Reading a nanobody interface, swap by swap

The surface this nanobody covers is a patchwork of short helices, strands and loops, with acidic side chains beside hydrophobic ones. It belongs to the dihydroorotate dehydrogenase electron transfer subunit from Eubacteriales, shown here as what may be a single domain. All structures and effects on binding below are computed, not measured in a laboratory.

Target sequence: MRKTIFTLERTRQLAGDVWELTLAGDTSAVTAPGQFVNLELPGKFLRRPISVCGWDGGSLTLLVKEAGAGTRELVRLPEGTKLDTLTGLGNGFDVSAAPEGAVLVGGGIGIAPLYGLAKRMLEAGRKPAAVLGFRSGEDAFYLEEFAALGLELRPASEDGSLGTKGFVTDALKNLPDCRYVLACGPAPMLRAV

Starting nanobody: QVQLQESGGGLVQAGGSLRLSCAASGRTLSDYAVGWFRQAPGKEREFVAAIYVSIDITYDADSVKGRFAISRDNAKNTVYLQMNSLKPEDTAVYYCAASRRKHRLSREEIYDYWGQGTQVTVSS

Backbone model:
Amino acid sequence: MRKTIFTLERTRQLAGDVWELTLAGDTSAVTAPGQFVNLELPGKFLRRPISVCGWDGGSLTLLVKEAGAGTRELVRLPEGTKLDTLTGLGNGFDVSAAPEGAVLVGGGIGIAPLYGLAKRMLEAGRKPAAVLGFRSGEDAFYLEEFAALGLELRPASEDGSLGTKGFVTDALKNLPDCRYVLACGPAPMLRAV
Amino acid sequence: QVQLQESGGGLVQAGGSLRLSCAASGRTLSDYAVGWFRQAPGKEREFVAAIYVSIDITYDADSVKGRFAISRDNAKNTVYLQMNSLKPEDTAVYYCAASRRKHRLSREEIYDYWGQGTQVTVSS
């Protein structure tokens, strides 16, 4: 693990309460998809770890859901802000253990670490499919980002406004011969998968 | 920068069908989300449907689900709204709109570019 200064280069809104942050700094301690970071804000330390969505060279991508005062402050910091960041946290996903044809199932902010996993699987020559679930199409984010990886993408929404109506399990029924599933998301989703 | 022109509106009997077109010039629509909105006399403008043009994923309002279908033709740089089983309540001016901000597609405030609108009138 490593504590170093990252510079907030870009913040963009992805949904009503979800933001993409791009940080520049030393990413050498990020070694696996599914790892997370701890951030220090000016004057306080965030209590909630933030999953790594992606990293490449000196660039770190985080998806942040506003969940309290700390995360609301974080997503409103001006670009150029210096953030002391602890990286290399968690074991992450073992990309070598994920087979060809694995199905990645993500709900809400839980899709963030699956993006990093999907990207690394594709780089290793194993093509996953992704099922991304939201409460409504109003809440959807990162659909084009996943599609740009070149994997099969199946969105679902509980109200049916976008993609397959229902829970992520309903969208899974349309994927034949699914033998390996990796899920990340809220507990009700994990219980149903 | 992107300019939008709706066409295909008109008068139709209840139960009939129309296809609206939203043709774009200046920029390729594949960089945008495209939405259809409608405004009936005396009412606020309301969301009808939207499409992420690059990935052909659609988002529909409950009021039109199962009756209307949004689609694209990238070769013609055009988005369509197929309207089936039309009801008198569907009578409105229909607008297409485009945005590079590809979130909260039901919200008219995210759309920066708007067409002039096309009238659809459904008679009983």

Every swap is in the binder, numbered sequentially rather than by an antibody scheme.

The first mutant changes S to A at position 99 and R to K at position 107, both in CDR3. S99 has no steady target contact, while R107 forms a salt bridge with the target's E138. Does binding rise?

Prediction: Yes, it rises, and both swaps are carried forward. A99 makes no steady contact, and K107 keeps the bridge. The binder's H103 gains packing on the target's F141 but loses a hydrogen bond to the backbone of its Q13. The loop may settle better, though neither swap can be credited alone.

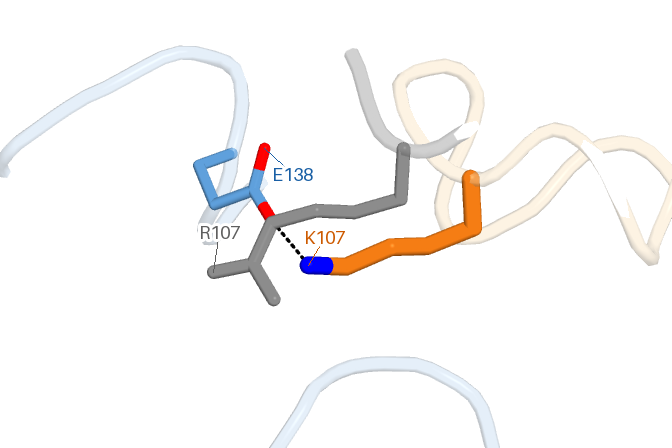
R to K at position 107 beside E138, with the old side chain gray, the new one orange and target residues blue. In every panel, a dashed line is a polar contact in that particular model; the text goes by what most predictions agree on, which may be fewer bonds.

The next mutant changes H to L at position 103 and K to N at position 107. H103 packs on the target's L14 and F141 and hydrogen-bonds to E145, while K107 pairs with E138. Is this an improvement on the best design so far?

Prediction: No, a large step backward, with no reliable bound pose. Leucine cannot make histidine's hydrogen bond and asparagine has no charge, so either loss could matter.

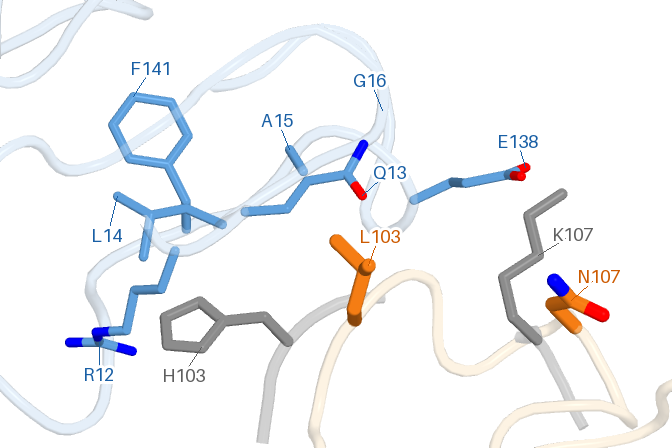
H to L at position 103 and K to N at position 107, with the target's L14, E138 and F141.

In CDR2, Y52 packs against the target's L143 and E144, and S54 hydrogen-bonds to E144. What's the verdict on Y to F at position 52 together with S to R at position 54?

Prediction: Strongly unfavourable, with no convincing complex. One swap removes a hydroxyl and the other adds bulk and charge, and this mutant cannot separate their effects.

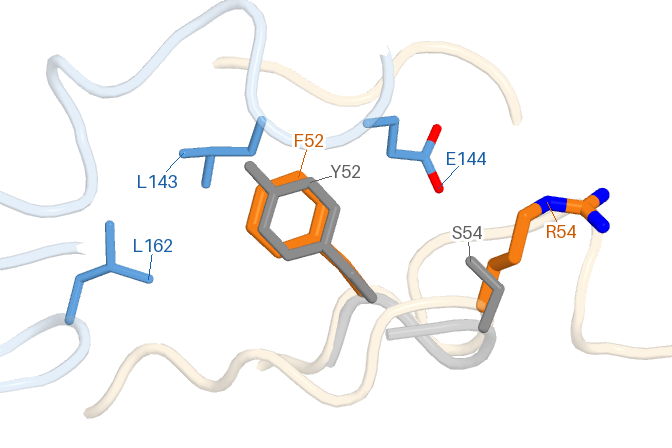
Y to F at position 52 and S to R at position 54, with the target's L143 and E144.

I55 in CDR2 rests on the target's helical L143, E144 and A147. Does binding rise after I to W at position 55?

Prediction: No, it falls sharply, and the binder finds no dependable placement. Tryptophan is probably too large for the space against this helix.

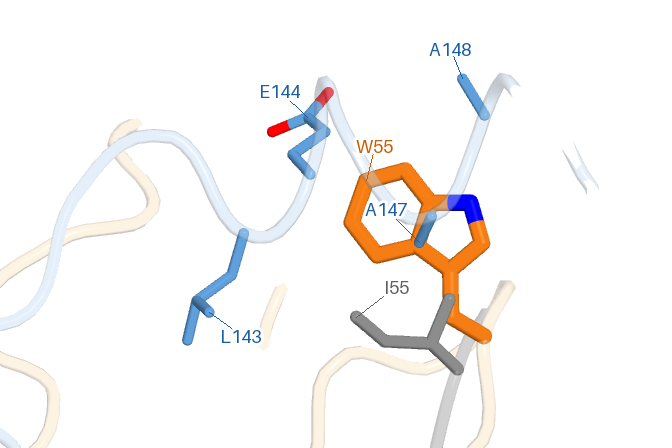
I to W at position 55, with the target's L143, E144 and A147.

T58 in CDR2 only grazes the target's S161, L162 and G163. Is T to L at position 58 an improvement?

Prediction: No, a large step backward, leaving the pose uncertain. Such faint contacts do not explain the drop. Threonine may help shape the stretch between the binder's I57 and Y59, both of which touch the target.

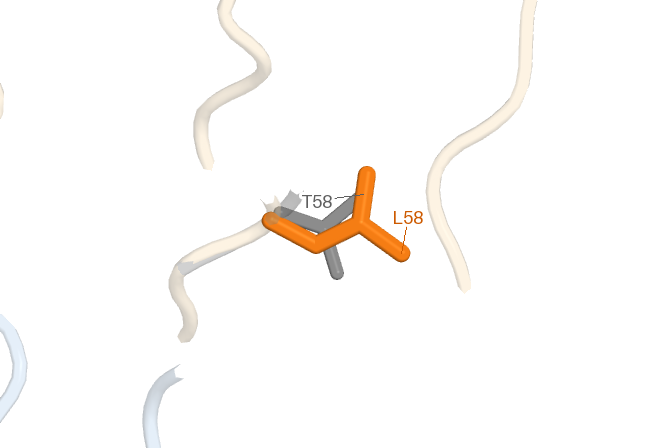
T to L at position 58, laid onto the earlier design's pose, with no target residue close enough to draw.

R104 in CDR3 hydrogen-bonds to the target's Q13 and packs on Q13 and A15. What's the verdict on R to K at position 104?

Prediction: Unfavourable, with much weaker binding and no credible pose. Lysine keeps the charge, so arginine's reach and flat, hydrogen-bonding tip are probably what this strand needs.

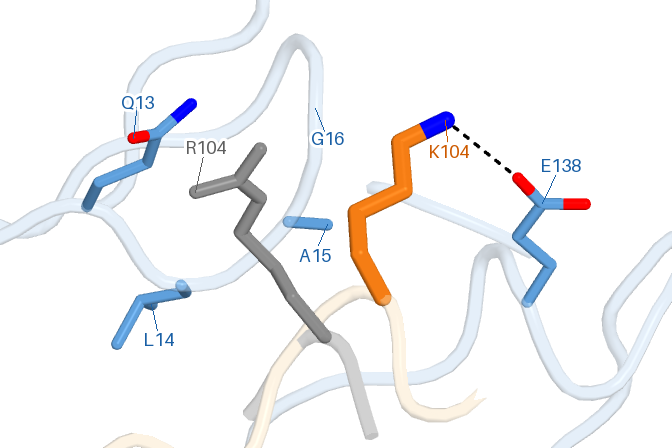
R to K at position 104, with the target's Q13, L14 and A15.

H103 still lies against the target's L14 and F141, bonded to E145. Does binding rise after H to E at position 103?

Prediction: No, it falls. E103 keeps the L14 contact and forms a salt bridge with the target's R12, but gives up F141 and brings a negative charge close to E145. The binder's R104 also loses its bond to Q13. These costs seem to outweigh the new bridge.

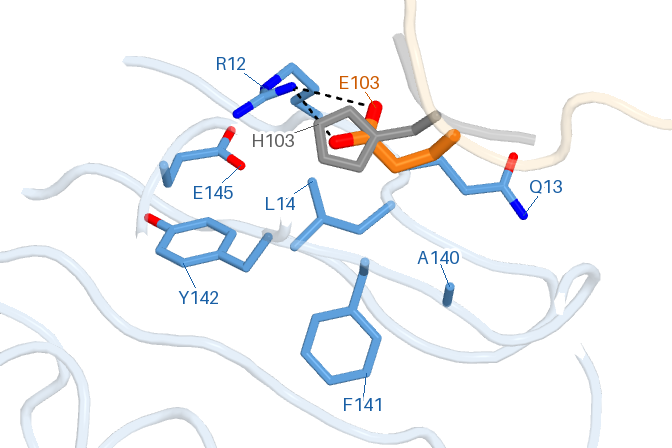
H to E at position 103, with the target's R12, L14, F141 and E145.

S54 hydrogen-bonds to the target's E144. Is S to R at position 54, on its own, an improvement?

Prediction: Yes, a large improvement, and it is carried forward. R54 only brushes E144, so direct contacts do not explain the gain, though a positive charge near this acidic helix may help. The earlier double mutant's failure now points to F52, alone or in combination with R54.

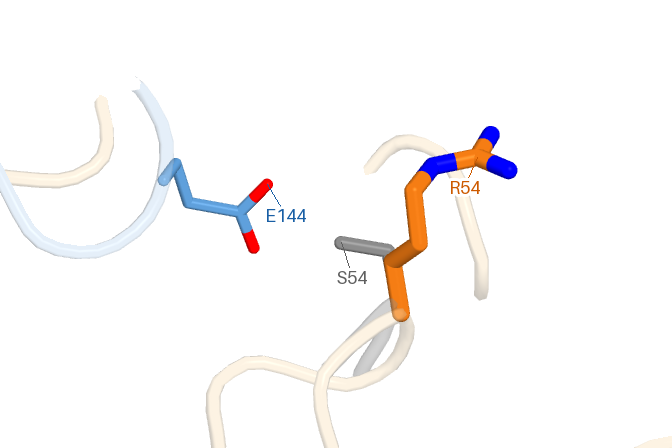
S to R at position 54, with the target's E144.

Y52 lays its ring on the target's L143 and E144. What's the verdict on Y to S at position 52?

Prediction: Strongly unfavourable, with no trustworthy pose. Serine offers a hydroxyl but probably leaves a gap where the ring was.

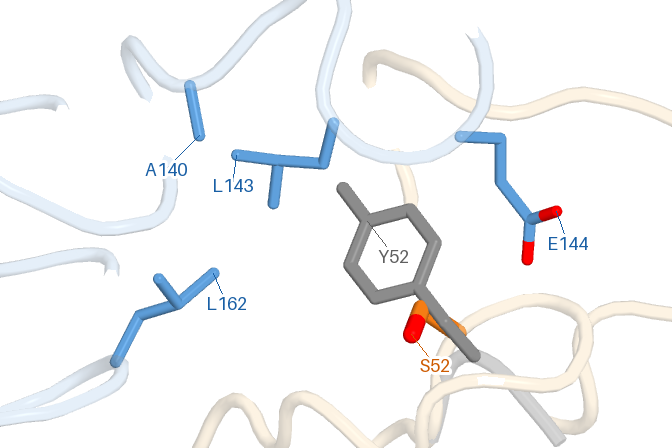
Y to S at position 52, laid onto the earlier design's pose, with the target's L143 and E144.

Consider the same tyrosine, packed on the target's L143 and E144. Does binding rise after Y to W at position 52?

Prediction: No, it falls sharply, again without a settled complex. Taken with the serine and phenylalanine mutants, this suggests that the site needs tyrosine's particular size and perhaps its hydroxyl, not just an aromatic ring.

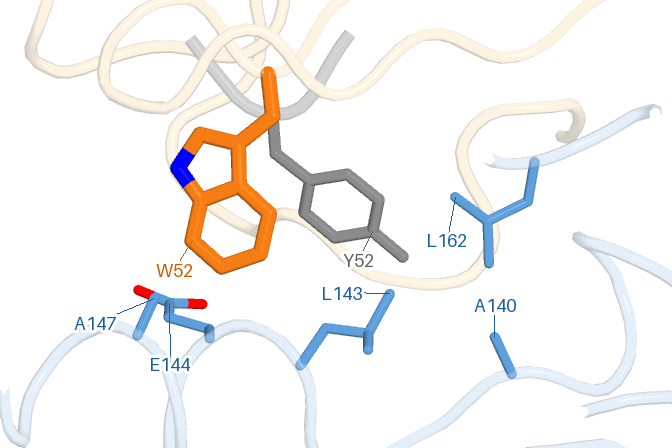
Y to W at position 52, with the target's L143, E144 and A147.

Y59 in CDR2 packs on the target's G137, E138 and S161, and hydrogen-bonds to both the backbone and side chain of E138. Is Y to N at position 59 an improvement?

Prediction: No, a large step backward, with no clear binding pose. Asparagine can hydrogen-bond, but is probably too short to reach the same partners or replace the ring's packing.

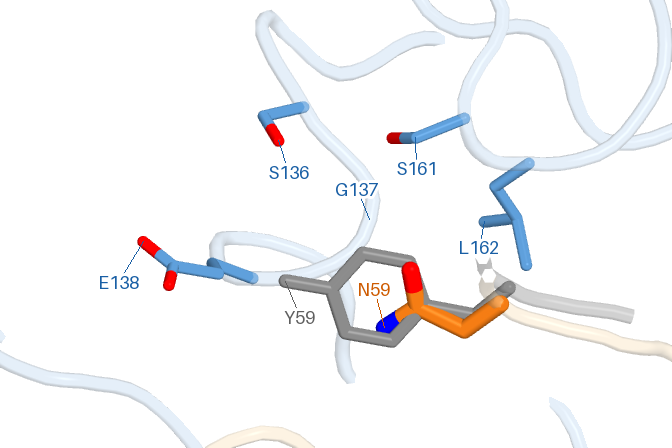
Y to N at position 59, with the target's G137, E138 and S161.

In the best design so far, H103 packs on the target's L14 and F141 and hydrogen-bonds to E145 and the Y142 backbone. What's the verdict on H to V at position 103?

Prediction: Unfavourable, with weaker binding. V103 retains only the L14 contact. A like-charge approach between the binder's D62 and the target's D159 disappears, but that apparently cannot offset the lost packing and hydrogen bonds.

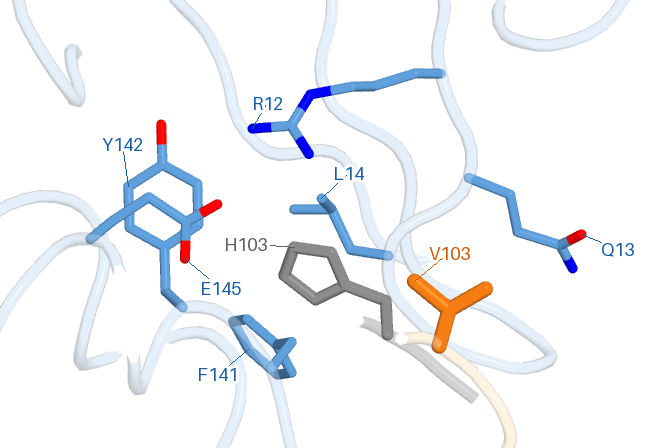
H to V at position 103, with the target's L14, F141, Y142 and E145.

R101 in CDR3 has no steady contact with the target. Does binding rise after R to E at position 101?

Prediction: Yes, it rises, and the swap is carried forward. E101 forms a salt bridge with the target's R12. Glutamate at position 103 reached the same partner, but here it gives up no existing contact, which probably explains the difference.

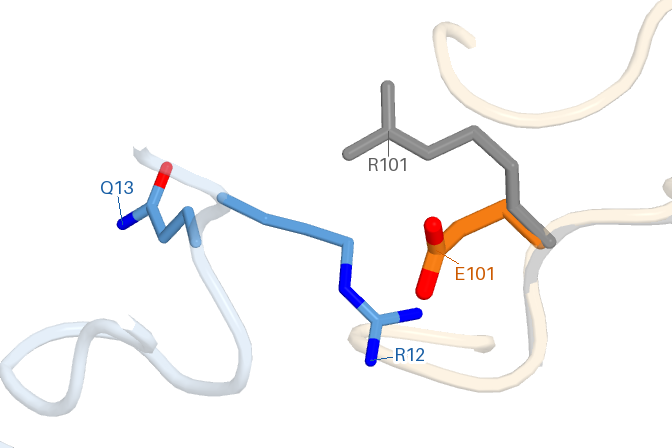
R to E at position 101, with the target's R12 and Q13.

S106 in CDR3 hydrogen-bonds to the target's E138. Is S to D at position 106 an improvement?

Prediction: No, roughly equal, so S106 stays. D106 puts like charges close together, and E138 loses its salt bridge with the binder's K107 and a hydrogen bond with the binder's Y59. Y59 gains packing on the target's L162, which may compensate, but the contacts do not fully explain the even result.

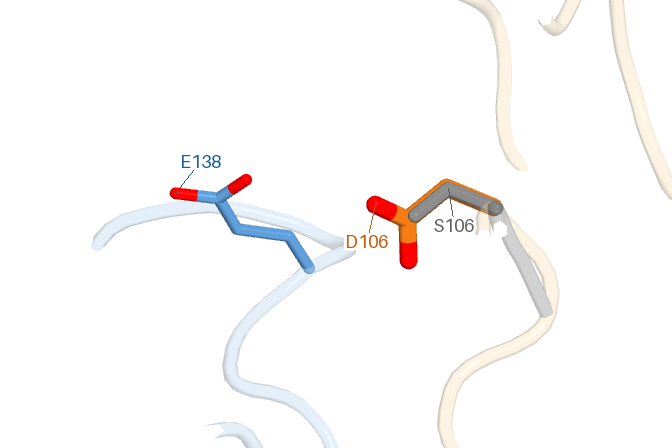
S to D at position 106, with the target's E138.

Y32 in CDR1 makes no lasting target contact. What's the verdict on Y to F at position 32?

Prediction: Neutral, with binding about unchanged, and Y32 stays. F32 makes no steady contact either, so the hydroxyl seems unimportant here.

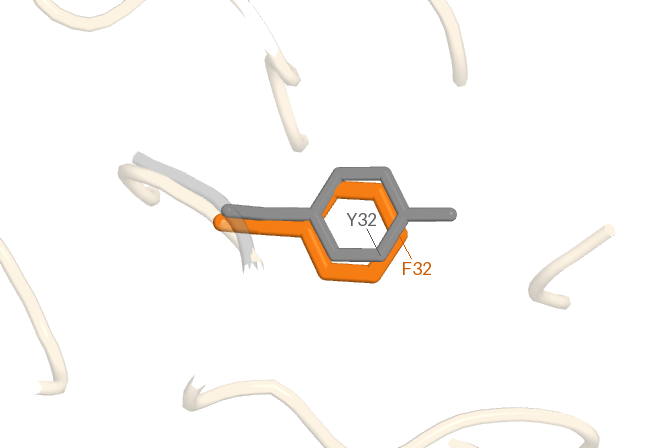
Y to F at position 32, with no target residue close enough to draw.

V53 in CDR2 has no steady hold on the target. Does binding rise after V to I at position 53?

Prediction: No, it stays about flat, and V53 stays. The slightly larger side chain likewise finds no regular partner, so it probably adds nothing to the interface.

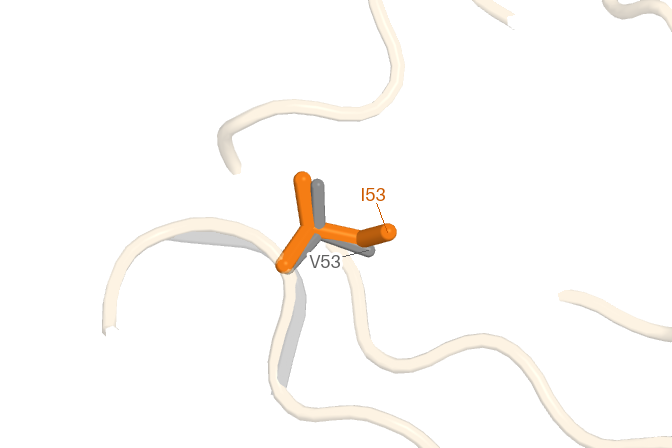
V to I at position 53, with no target residue close enough to draw.

H103 now packs on the target's L14 and F141 and hydrogen-bonds to the Y142 backbone. Is H to N at position 103 an improvement?

Prediction: No, roughly equal, so H103 stays. N103 preserves these contacts and adds a hydrogen bond to the target's E145, while the binder's K102 loses its salt bridge with E144. A neutral, flat, polar group seems able to stand in for histidine.

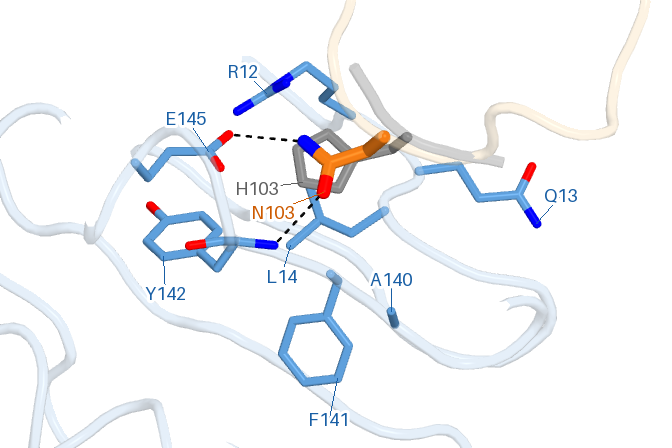
H to N at position 103, with the target's L14, F141, Y142 and E145.

The best design overall carries A99, K107, R54 and E101. It has a confidently modelled interface and is predicted to bind far better than the start.

Final nanobody: QVQLQESGGGLVQAGGSLRLSCAASGRTLSDYAVGWFRQAPGKEREFVAAIYVRIDITYDADSVKGRFAISRDNAKNTVYLQMNSLKPEDTAVYYCAAAREKHRLSKEEIYDYWGQGTQVTVSS

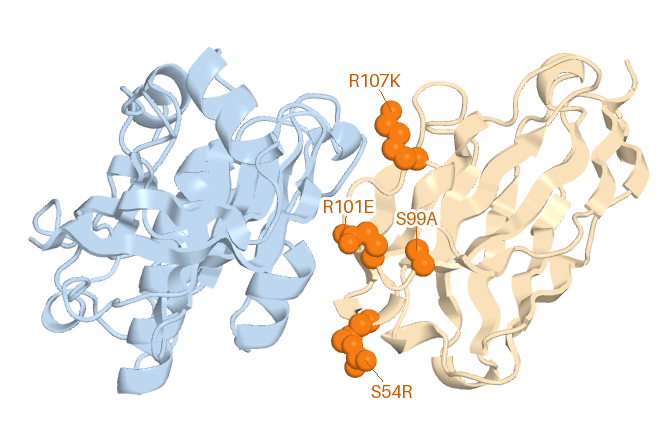
The whole final complex, with the target pale blue, the binder pale orange and side chains that differ from the start as orange spheres.

Against this target, the predictions favor a closely fitted CDR2: tyrosine at 52 and isoleucine at 55 on the target's L143 and E144, tyrosine at 59 against its E138, threonine at 58, and arginine at 54 near the acidic helix. The binder's I57, D60 and K65 also hold the target around L162, S161 and D159, though they were never varied.

In CDR3, the predictions favor glutamate at 101 for the target's R12, histidine or asparagine at 103 against its L14 and F141, and arginine at 104 on its Q13. Lysines at 102 and 107 pair with the target's E144 and E138, although each bridge was lost in a mutant that fared about the same. The swaps to avoid are those that resize the side chains at 52, 55 or 59, or put leucine at 58, lysine at 104, or an acidic or purely hydrophobic residue at 103.